The target was a DUF3617 family protein from Gammaproteobacteria, possibly a single domain of it. Its site was a face of β-strands, bordered by loops and a helix. The binder was a helical minibinder of 66 residues.

Target sequence: MKKLFATLTLMSCSFGLLAQETLPLQSGQLLDSNPVSKVVLQEGQSKTNVWFAVETHRVEGSSNHKLSNCTLSTDLALENGRLNLQTRQMRCISTEGEIFTDKAIQAELTASTSEICTSSGGSKCSEVTLQAGQNYVFEVRKDTNLIAEYNPSREVNRIRMEQGF

Starting binder: MSEEEIDEFEFRLAHVMIHGTPGLEEEAKEIRRQVKNSPELRKIAKEWAEEYKGIGDKFFKYILED

Here is the predicted structure of the unmutated complex.
């Protein structure tokens, strides 16, 4: 009886399956950021989908070049003189054009409400302002992994690095 | 259109608007196609172009052209 060589070959090939790439972020890691545009929030107001550009090259311990050019979405509310900021999704483009995403990143703004307060009513902040182009720091609050997304334009990305939109 | 689909479209807008890298060229082309084929998404893109005027203006011109 001849044994099928194909059985041994199939067992050998099973080790070649693609694993999904991830980029880790550790609890306590600091993320430099700036809001895409000026944000002004009055007492009792909320805003959804407030966007931050996140810069990793300026934060020690986050110098993994694969985390450069990140975008973070947040939801903000100013209630009882306190800013509540909730992070949502973060998406990064690596230097090789790979896209990495966490759809529910847990991070906190390190600035207190008083540090960003631009108007007070009595003893309570009545208005906060986040300035475009000013640095604000987020602290990662839970270990997470950014998950690689399929990016079919990866080769085109490398060729067209200098073209802006 | 579902809320989730709109949220994903808006994140794509934000990401391309902010970074404008070649890795997102195909995303920009897809956004333009979606904007051409959906009055709802075209309205959203126009609102974004106005809200973020001065940021990514070339990108917004590209996706709203025609």
């Amino acid at each position: 009886m001849k044994k099928l060589f194909a059985t041994l070959t199939l067992m050998s090939c099973s080790f070649g399956l693609l694993a999904q790439e991830t980029l880790p972020l550790q609890s306590g890691q600091l993320l430099d950021s700036n809001p895409v545009s000026k944000v002004v929030l009055q007492e009792g107001q909320s805003k959804t989908n407030v966007w931050f550009a996140v810069e990793t090259h300026r934060v020690e311990g986050s110098s993994n070049h694969k985390l450069s050019n990140c975008t973070l979405s947040t939801d903000l509310a100013l209630e009882n003189g306190r800013l509540n900021l909730q992070t949502r999704q973060m998406r990064c483009i690596s230097t090789e054009g790979e896209i990495f995403t966490d759809k529910a990143i847990q991070a906190e703004l390190t600035a207190s409400t008083s540090e960003i307060c631009t108007s007070s009513g009595g003893s309570k902040c009545s208005e906060v302002t986040l300035q475009a182009g000013q640095n604000y720091v987020f602290e990662v609050r839970k270990d997470t992994n950014l998950i690689a997304e399929y990016n079919p334009s990866r080769e085109v990305n490398r060729i067209r690095m200098e073209q802006g939109f | 259109m579902s809320e989730e689909e709109i949220d994903e479209f808006e994140f794509r807008l934000a990401h391309v608007m902010i970074h404008g890298t070649p890795g997102l060229e195909e995303e920009a082309k897809e956004i333009r196609r979606q904007v051409k084929n959906s009055p709802e998404l075209r309205k959203i893109a126009k609102e974004w172009a106005e809200e973020y005027k001065g940021i990514g203006d070339k990108f917004f011109k590209y996706i709203l052209e025609d």

No experimental measurements were used; all structures and binding effects were computed predictions.

At the start, binder helix 1 lay across the strands, where F11 met the target's W51, T71, Q89 and R91, and H19 hydrogen-bonded to C70 and T71. The following loop and the start of helix 2 reached the target's I93, S153 and N157, while helix 3 touched its W51 and V36. Each mutant was made from the running best, initially this starting binder, and compared with it.

## Mutant 1

In binder helices 1 and 3, A14S+Y52E weakened predicted binding. A14 had rested against the target's W51, and Y52 against its V36. The mutant could not be placed reliably on the target. Both mutations put polar groups at nonpolar contacts, so either could have been responsible.

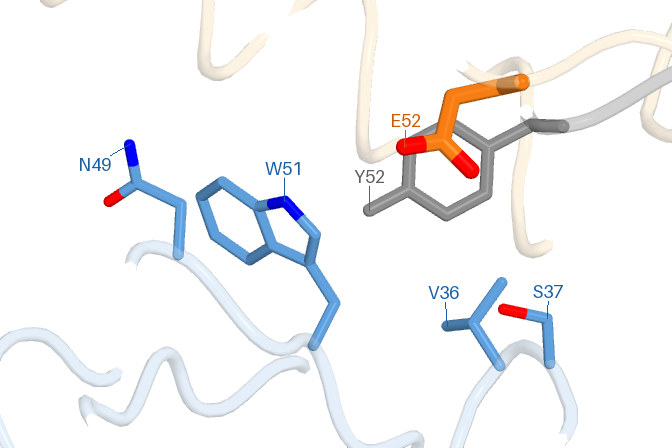
Y52E near target V36, S37 and W51, with the old side chain gray, the new one orange and target residues blue, as in all close-ups. These views use one predicted model apiece and draw its polar contacts as dashes; a bond that most other predictions lack is treated as absent in the text.

## Mutant 2

With E25Q, predicted binding came out about equal to the running best. Neither side chain held a steady target contact from this helix 2 position. The binder shifted and its H15 reached the target's C92, to no evident benefit, and the mutation was not kept.

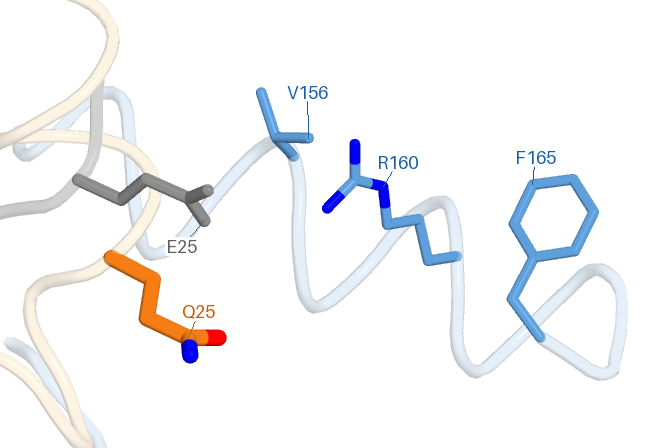
E25Q with target V156, R160 and F165.

## Mutant 3

Helix 1 was changed by F11L+H15Y, and the predicted outcome was a decline. F11 had covered the middle of the target's strands, and H15 had lain against its R91 and I93. No dependable binding arrangement emerged, and the effects of shrinking one side chain and enlarging the other could not be separated.

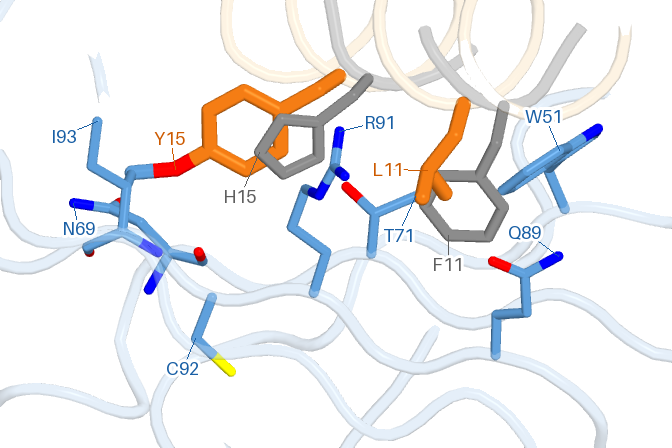
F11L+H15Y with target W51, T71, R91 and I93.

## Mutant 4

F11D gave what was likely a poorer binder than the running best. The ring's contacts with the target's W51, T71, Q89 and R91 gave way to an uncertain placement. A short, charged aspartate presumably could not cover that surface, even with an arginine nearby.

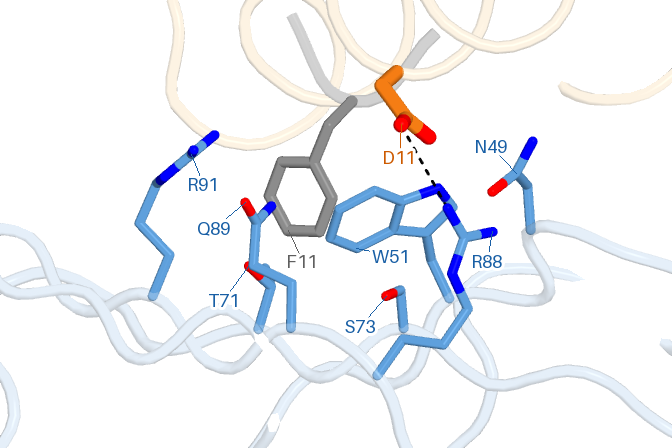
F11D with target W51, T71, Q89 and R91.

## Mutant 5

In binder helices 1 and 3, E10R+W48M greatly strengthened predicted binding. E10 had only grazed the target's N49 and W51, whereas R10 lay against W51. M48 kept the W51 contact that tryptophan had made, the binder shifted, and its E8 gained a hydrogen bond to the target's Q89. A flexible methionine may have let the helices settle better, though this pair alone could not assign credit. Both mutations entered the running best.

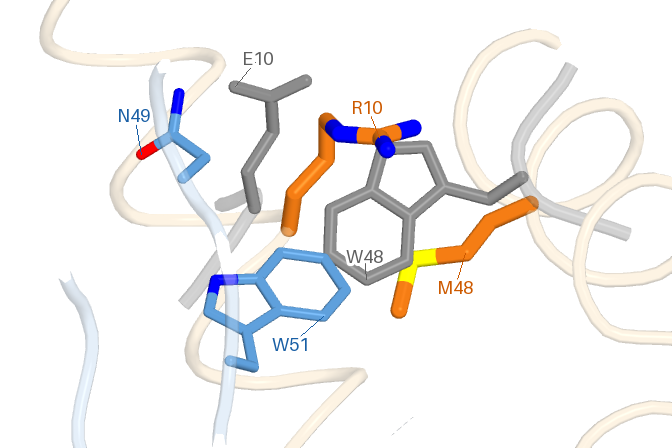
E10R+W48M with target N49 and W51.

## Mutant 6

With M48F, predicted binding came out weaker than for the running best. Both side chains touched the target's W51, so the contacts did not explain the loss. A rigid ring may have fitted this spot less well than a pliable chain.

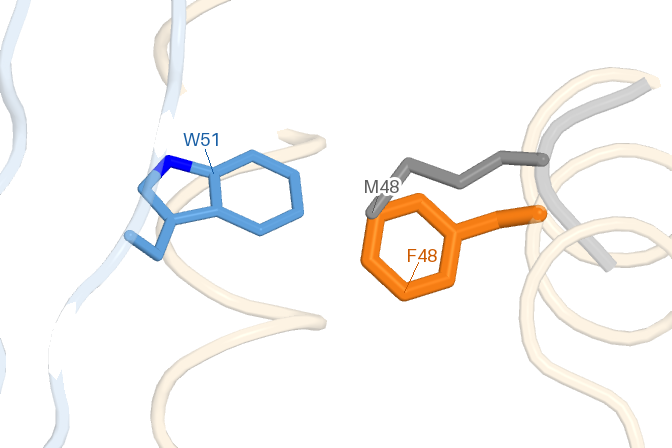
M48F with target W51.

## Mutant 7

The binder received A14N+E25Q, and the predicted outcome was a steep decline, with no trustworthy placement. A14 had sat against the target's W51, while E25 had no steady partner. Since E25Q alone had been neutral earlier, suspicion fell on the larger, polar asparagine crowding the tryptophan.

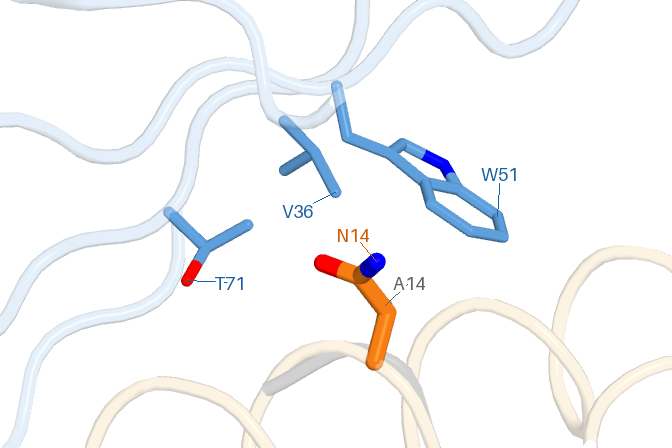
A14N, laid onto the earlier design's pose, with target V36, W51 and T71.

## Mutant 8

E8R in helix 1 gave what was likely a poorer binder than the running best. E8 had hydrogen-bonded to the target's Q89, whereas R8 put a positive charge near its K103. Repulsion and the lost bond plausibly outweighed new contacts from binder F11 to target M90 and from binder H15 to target R91.

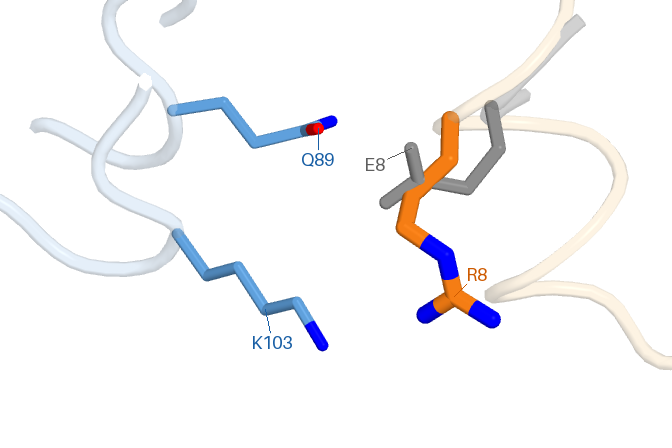
E8R with target Q89 and K103.

## Mutant 9

In the loop after binder helix 1, G23F strengthened predicted binding. Glycine had only brushed the target's I93. Phenylalanine settled among I93, E96, G97, R154 and N157, and its backbone hydrogen-bonded to N151 and S153. The ring apparently filled unused space between the target's loop and helix.

Binder H15 lost a hydrogen bond to the target's N69 backbone, but binder E25 gained a salt bridge to R160, E26 reached V156, and Y52 reached S37. F23 joined the running best.

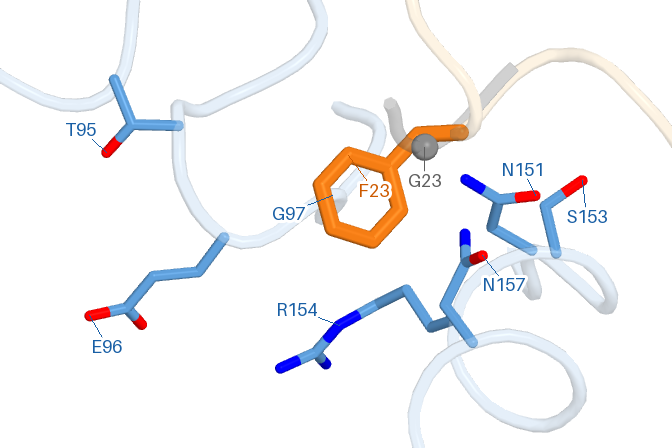
G23F with target E96, G97, N151, S153, R154 and N157.

## Mutant 10

With M17R+I18V, predicted binding came out far weaker than for the running best, and the binder's placement was unresolved. In helix 1, M17 had only skimmed the target's V36, while I18 had pressed against V36 and T71. Shortening I18 may have left a gap, or arginine may have been unwelcome beside the nonpolar valine.

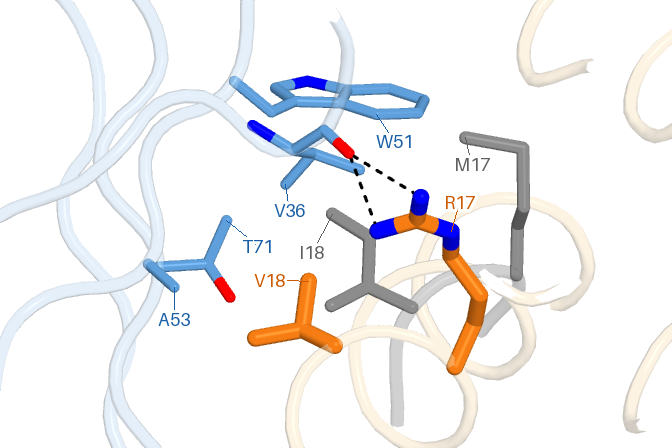
M17R+I18V with target V36, W51 and T71.

## Mutant 11

The binder loop was changed by L24M, and the predicted outcome was a decline. Both residues touched the target's I93, leaving no clear explanation in the contacts. Branched leucine perhaps fitted more snugly.

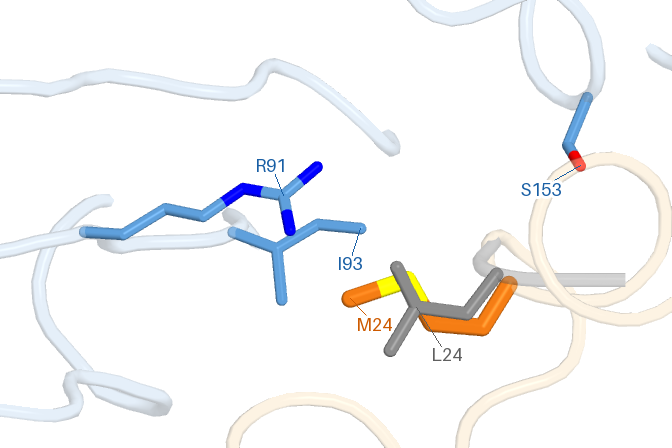
L24M with target R91, I93 and S153.

## Mutant 12

E8S+F11W gave what was likely a far poorer binder than the running best. Serine lost E8's hydrogen bond to the target's Q89 and its salt bridge to K103. W11 kept the contacts of F11 and added a hydrogen bond to Q89. Further along helix 1, however, H15 lost the target's T71, and H19 lost its bond to the C70 backbone. The bigger ring may have displaced the helix, but the missing acid could also have caused the drop.

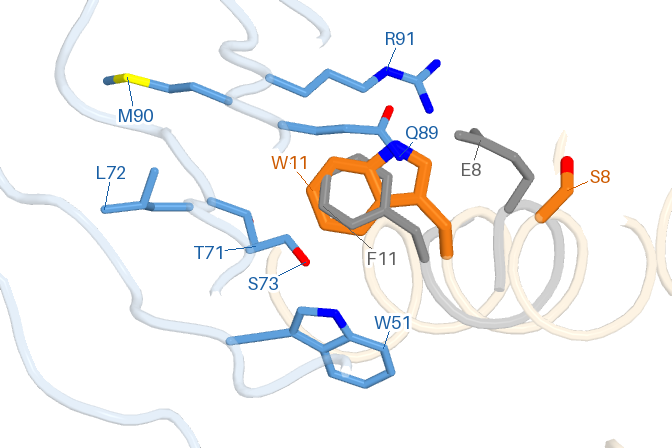
E8S+F11W with target W51, T71, Q89 and R91.

## Mutant 13

In binder helices 1 and 3, H15T+M48F greatly weakened predicted binding. H15 had hydrogen-bonded to the target's T71 and lain against T71 and R91, which the short threonine scarcely reached. Binder E27 also lost its salt bridge to R91. F48 still touched the target's W51 but had already been unfavorable alone, so the loss was probably shared.

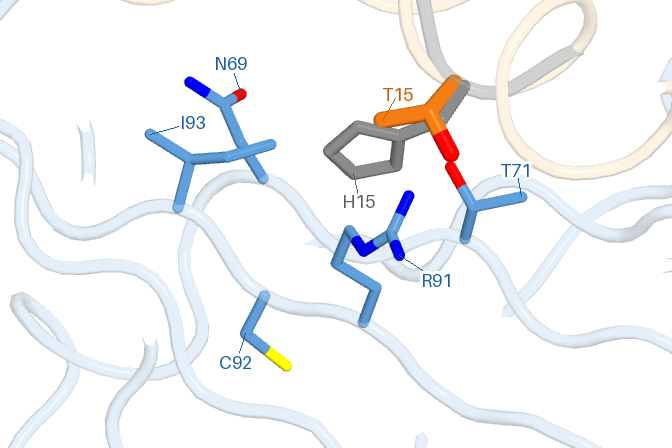
H15T with target T71, R91 and I93.

## Mutant 14

With F11L+H15I, predicted binding came out far weaker than for the running best. L11 kept the target's W51 and Q89 but lost T71, S73 and R91. I15 met R91 and I93 but gave up histidine's hold on T71. Binder E8 switched its salt bridge from K103 to R91, while F23 lost the target's R154 and E25 lost R160. Together, the aliphatic side chains seemed to cover the strands less well than the rings had.

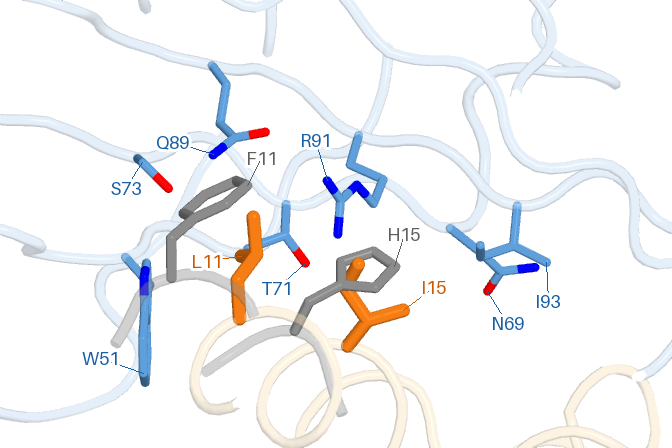
F11L+H15I with target W51, T71, Q89, R91 and I93.

## Mutant 15

The binder received M17L+F23K, and the predicted outcome was a steep decline. L17 lost methionine's faint contact with the target's V36. K23 abandoned phenylalanine's niche, instead touching the target's T95 and hydrogen-bonding to its backbone. The binder shifted, and its E25 and E26 lost R160 and S153, respectively. Losing the ring was the likelier cause, although it was not isolated here.

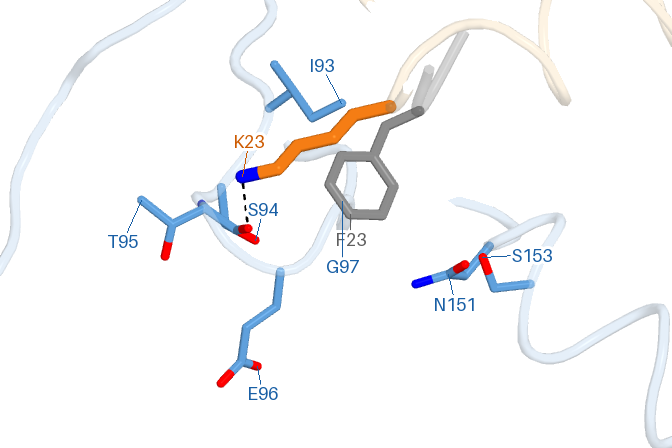
F23K with target I93, T95, E96, G97 and S153.

## Mutant 16

F11E gave what was likely a far poorer binder than the running best. F11 had spanned the target's W51, T71, S73, Q89 and R91, and without it no convincing complex was found. As with aspartate, an acid appeared to be no substitute for a broad nonpolar ring.

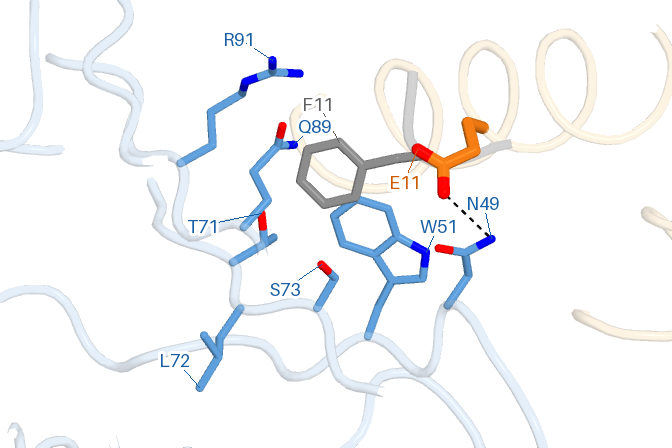
F11E with target W51, T71, S73, Q89 and R91.

## Mutant 17

In binder helix 1, R10E left predicted binding about as it was. The restored glutamate touched the target's W51, as arginine had, and hydrogen-bonded to its N49. This tolerance of either charge suggested that W48M had supplied most of the gain in mutant 5. The running best retained R10.

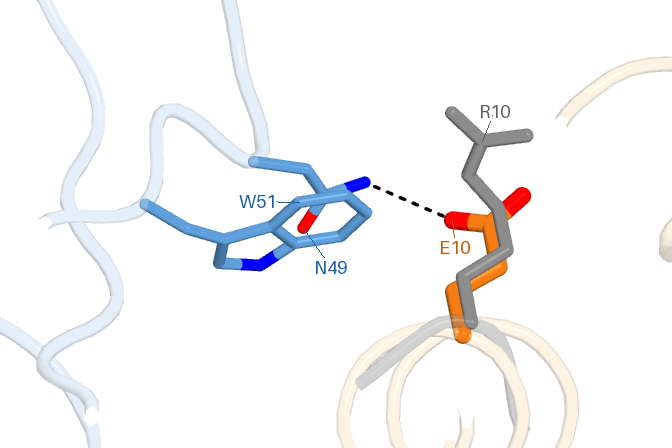
R10E with target N49 and W51.

## Mutant 18

With H15F, predicted binding came out stronger than for the running best. Histidine had hydrogen-bonded to the target's T71 and touched R91, whereas phenylalanine lay along R91, C92 and I93. Binder H19 also gained contact with I93. Better nonpolar coverage apparently outweighed losing both the hydrogen bond and binder E27's salt bridge to R91. F15 was carried forward.

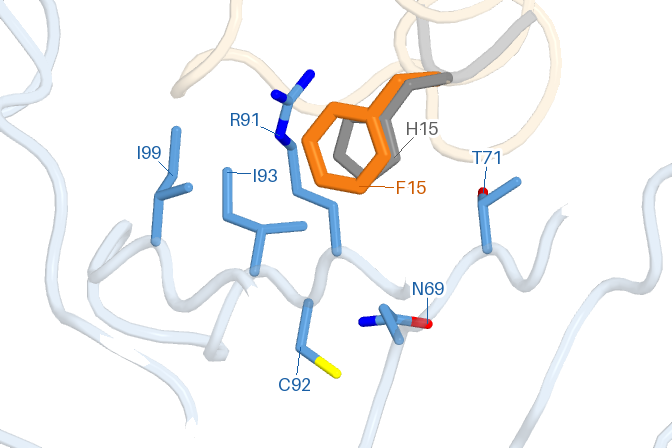
H15F with target T71, R91, C92 and I93.

## Mutant 19

Helix 1 was changed by F15L+M17Q, and the predicted outcome was a steep decline, with no credible placement. F15 had covered the target's R91, C92 and I93, while M17 had only grazed its V36. The loss of the ring seemed the likelier cause, but every mutation at position 17 had come in a losing pair, so its role stayed open.

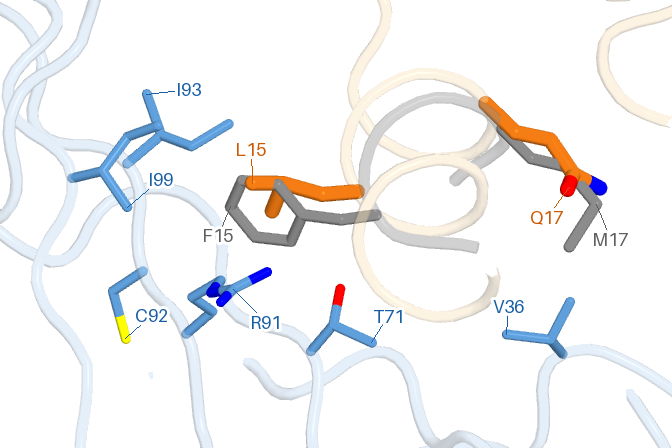
F15L+M17Q with target V36, R91, C92 and I93.

## What the predictions favored

The best design was mutant 18, carrying E10R+H15F+G23F+W48M. Its modelled interface was confident, and its predicted binding was far better than at the start.

Final binder: MSEEEIDEFRFRLAFVMIHGTPFLEEEAKEIRRQVKNSPELRKIAKEMAEEYKGIGDKFFKYILED

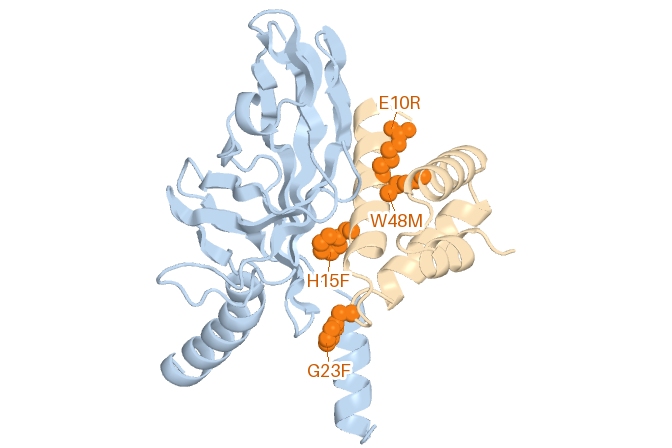
The final complex, with the target pale blue, the binder pale orange and side chains that differ from the start as orange spheres.

The predictions favored phenylalanine at three binder positions: 11 over the target's W51, T71 and neighboring strand residues, 15 along its R91 to I93, and 23 between its E96–G97 loop and its helix. Beside the target's W51, they favored flexible methionine at binder position 48 and retained a small alanine at 14. Binder L24 was preferred to methionine against the target's I93. Binder I18 and Y52 covered the target's V36, though both were mutated only in pairs.

Polar contacts completed the interface. Binder D7 and E8 formed salt bridges to the target's R88 and R91, and E25 to its R160, while binder H19 hydrogen-bonded to C70 and T71, and the backbone at 23, 25 and 26 to S153. Of these acids, only E8 had direct support from a single mutation. Position 10 accepted either charge.

The predictions argued against acids at binder position 11, arginine at 8 and aromatic rings at 48. Less directly, from paired mutations, they disfavored polar residues at 14, leucine or tryptophan at 11, smaller nonaromatic side chains at 15 and lysine at 23.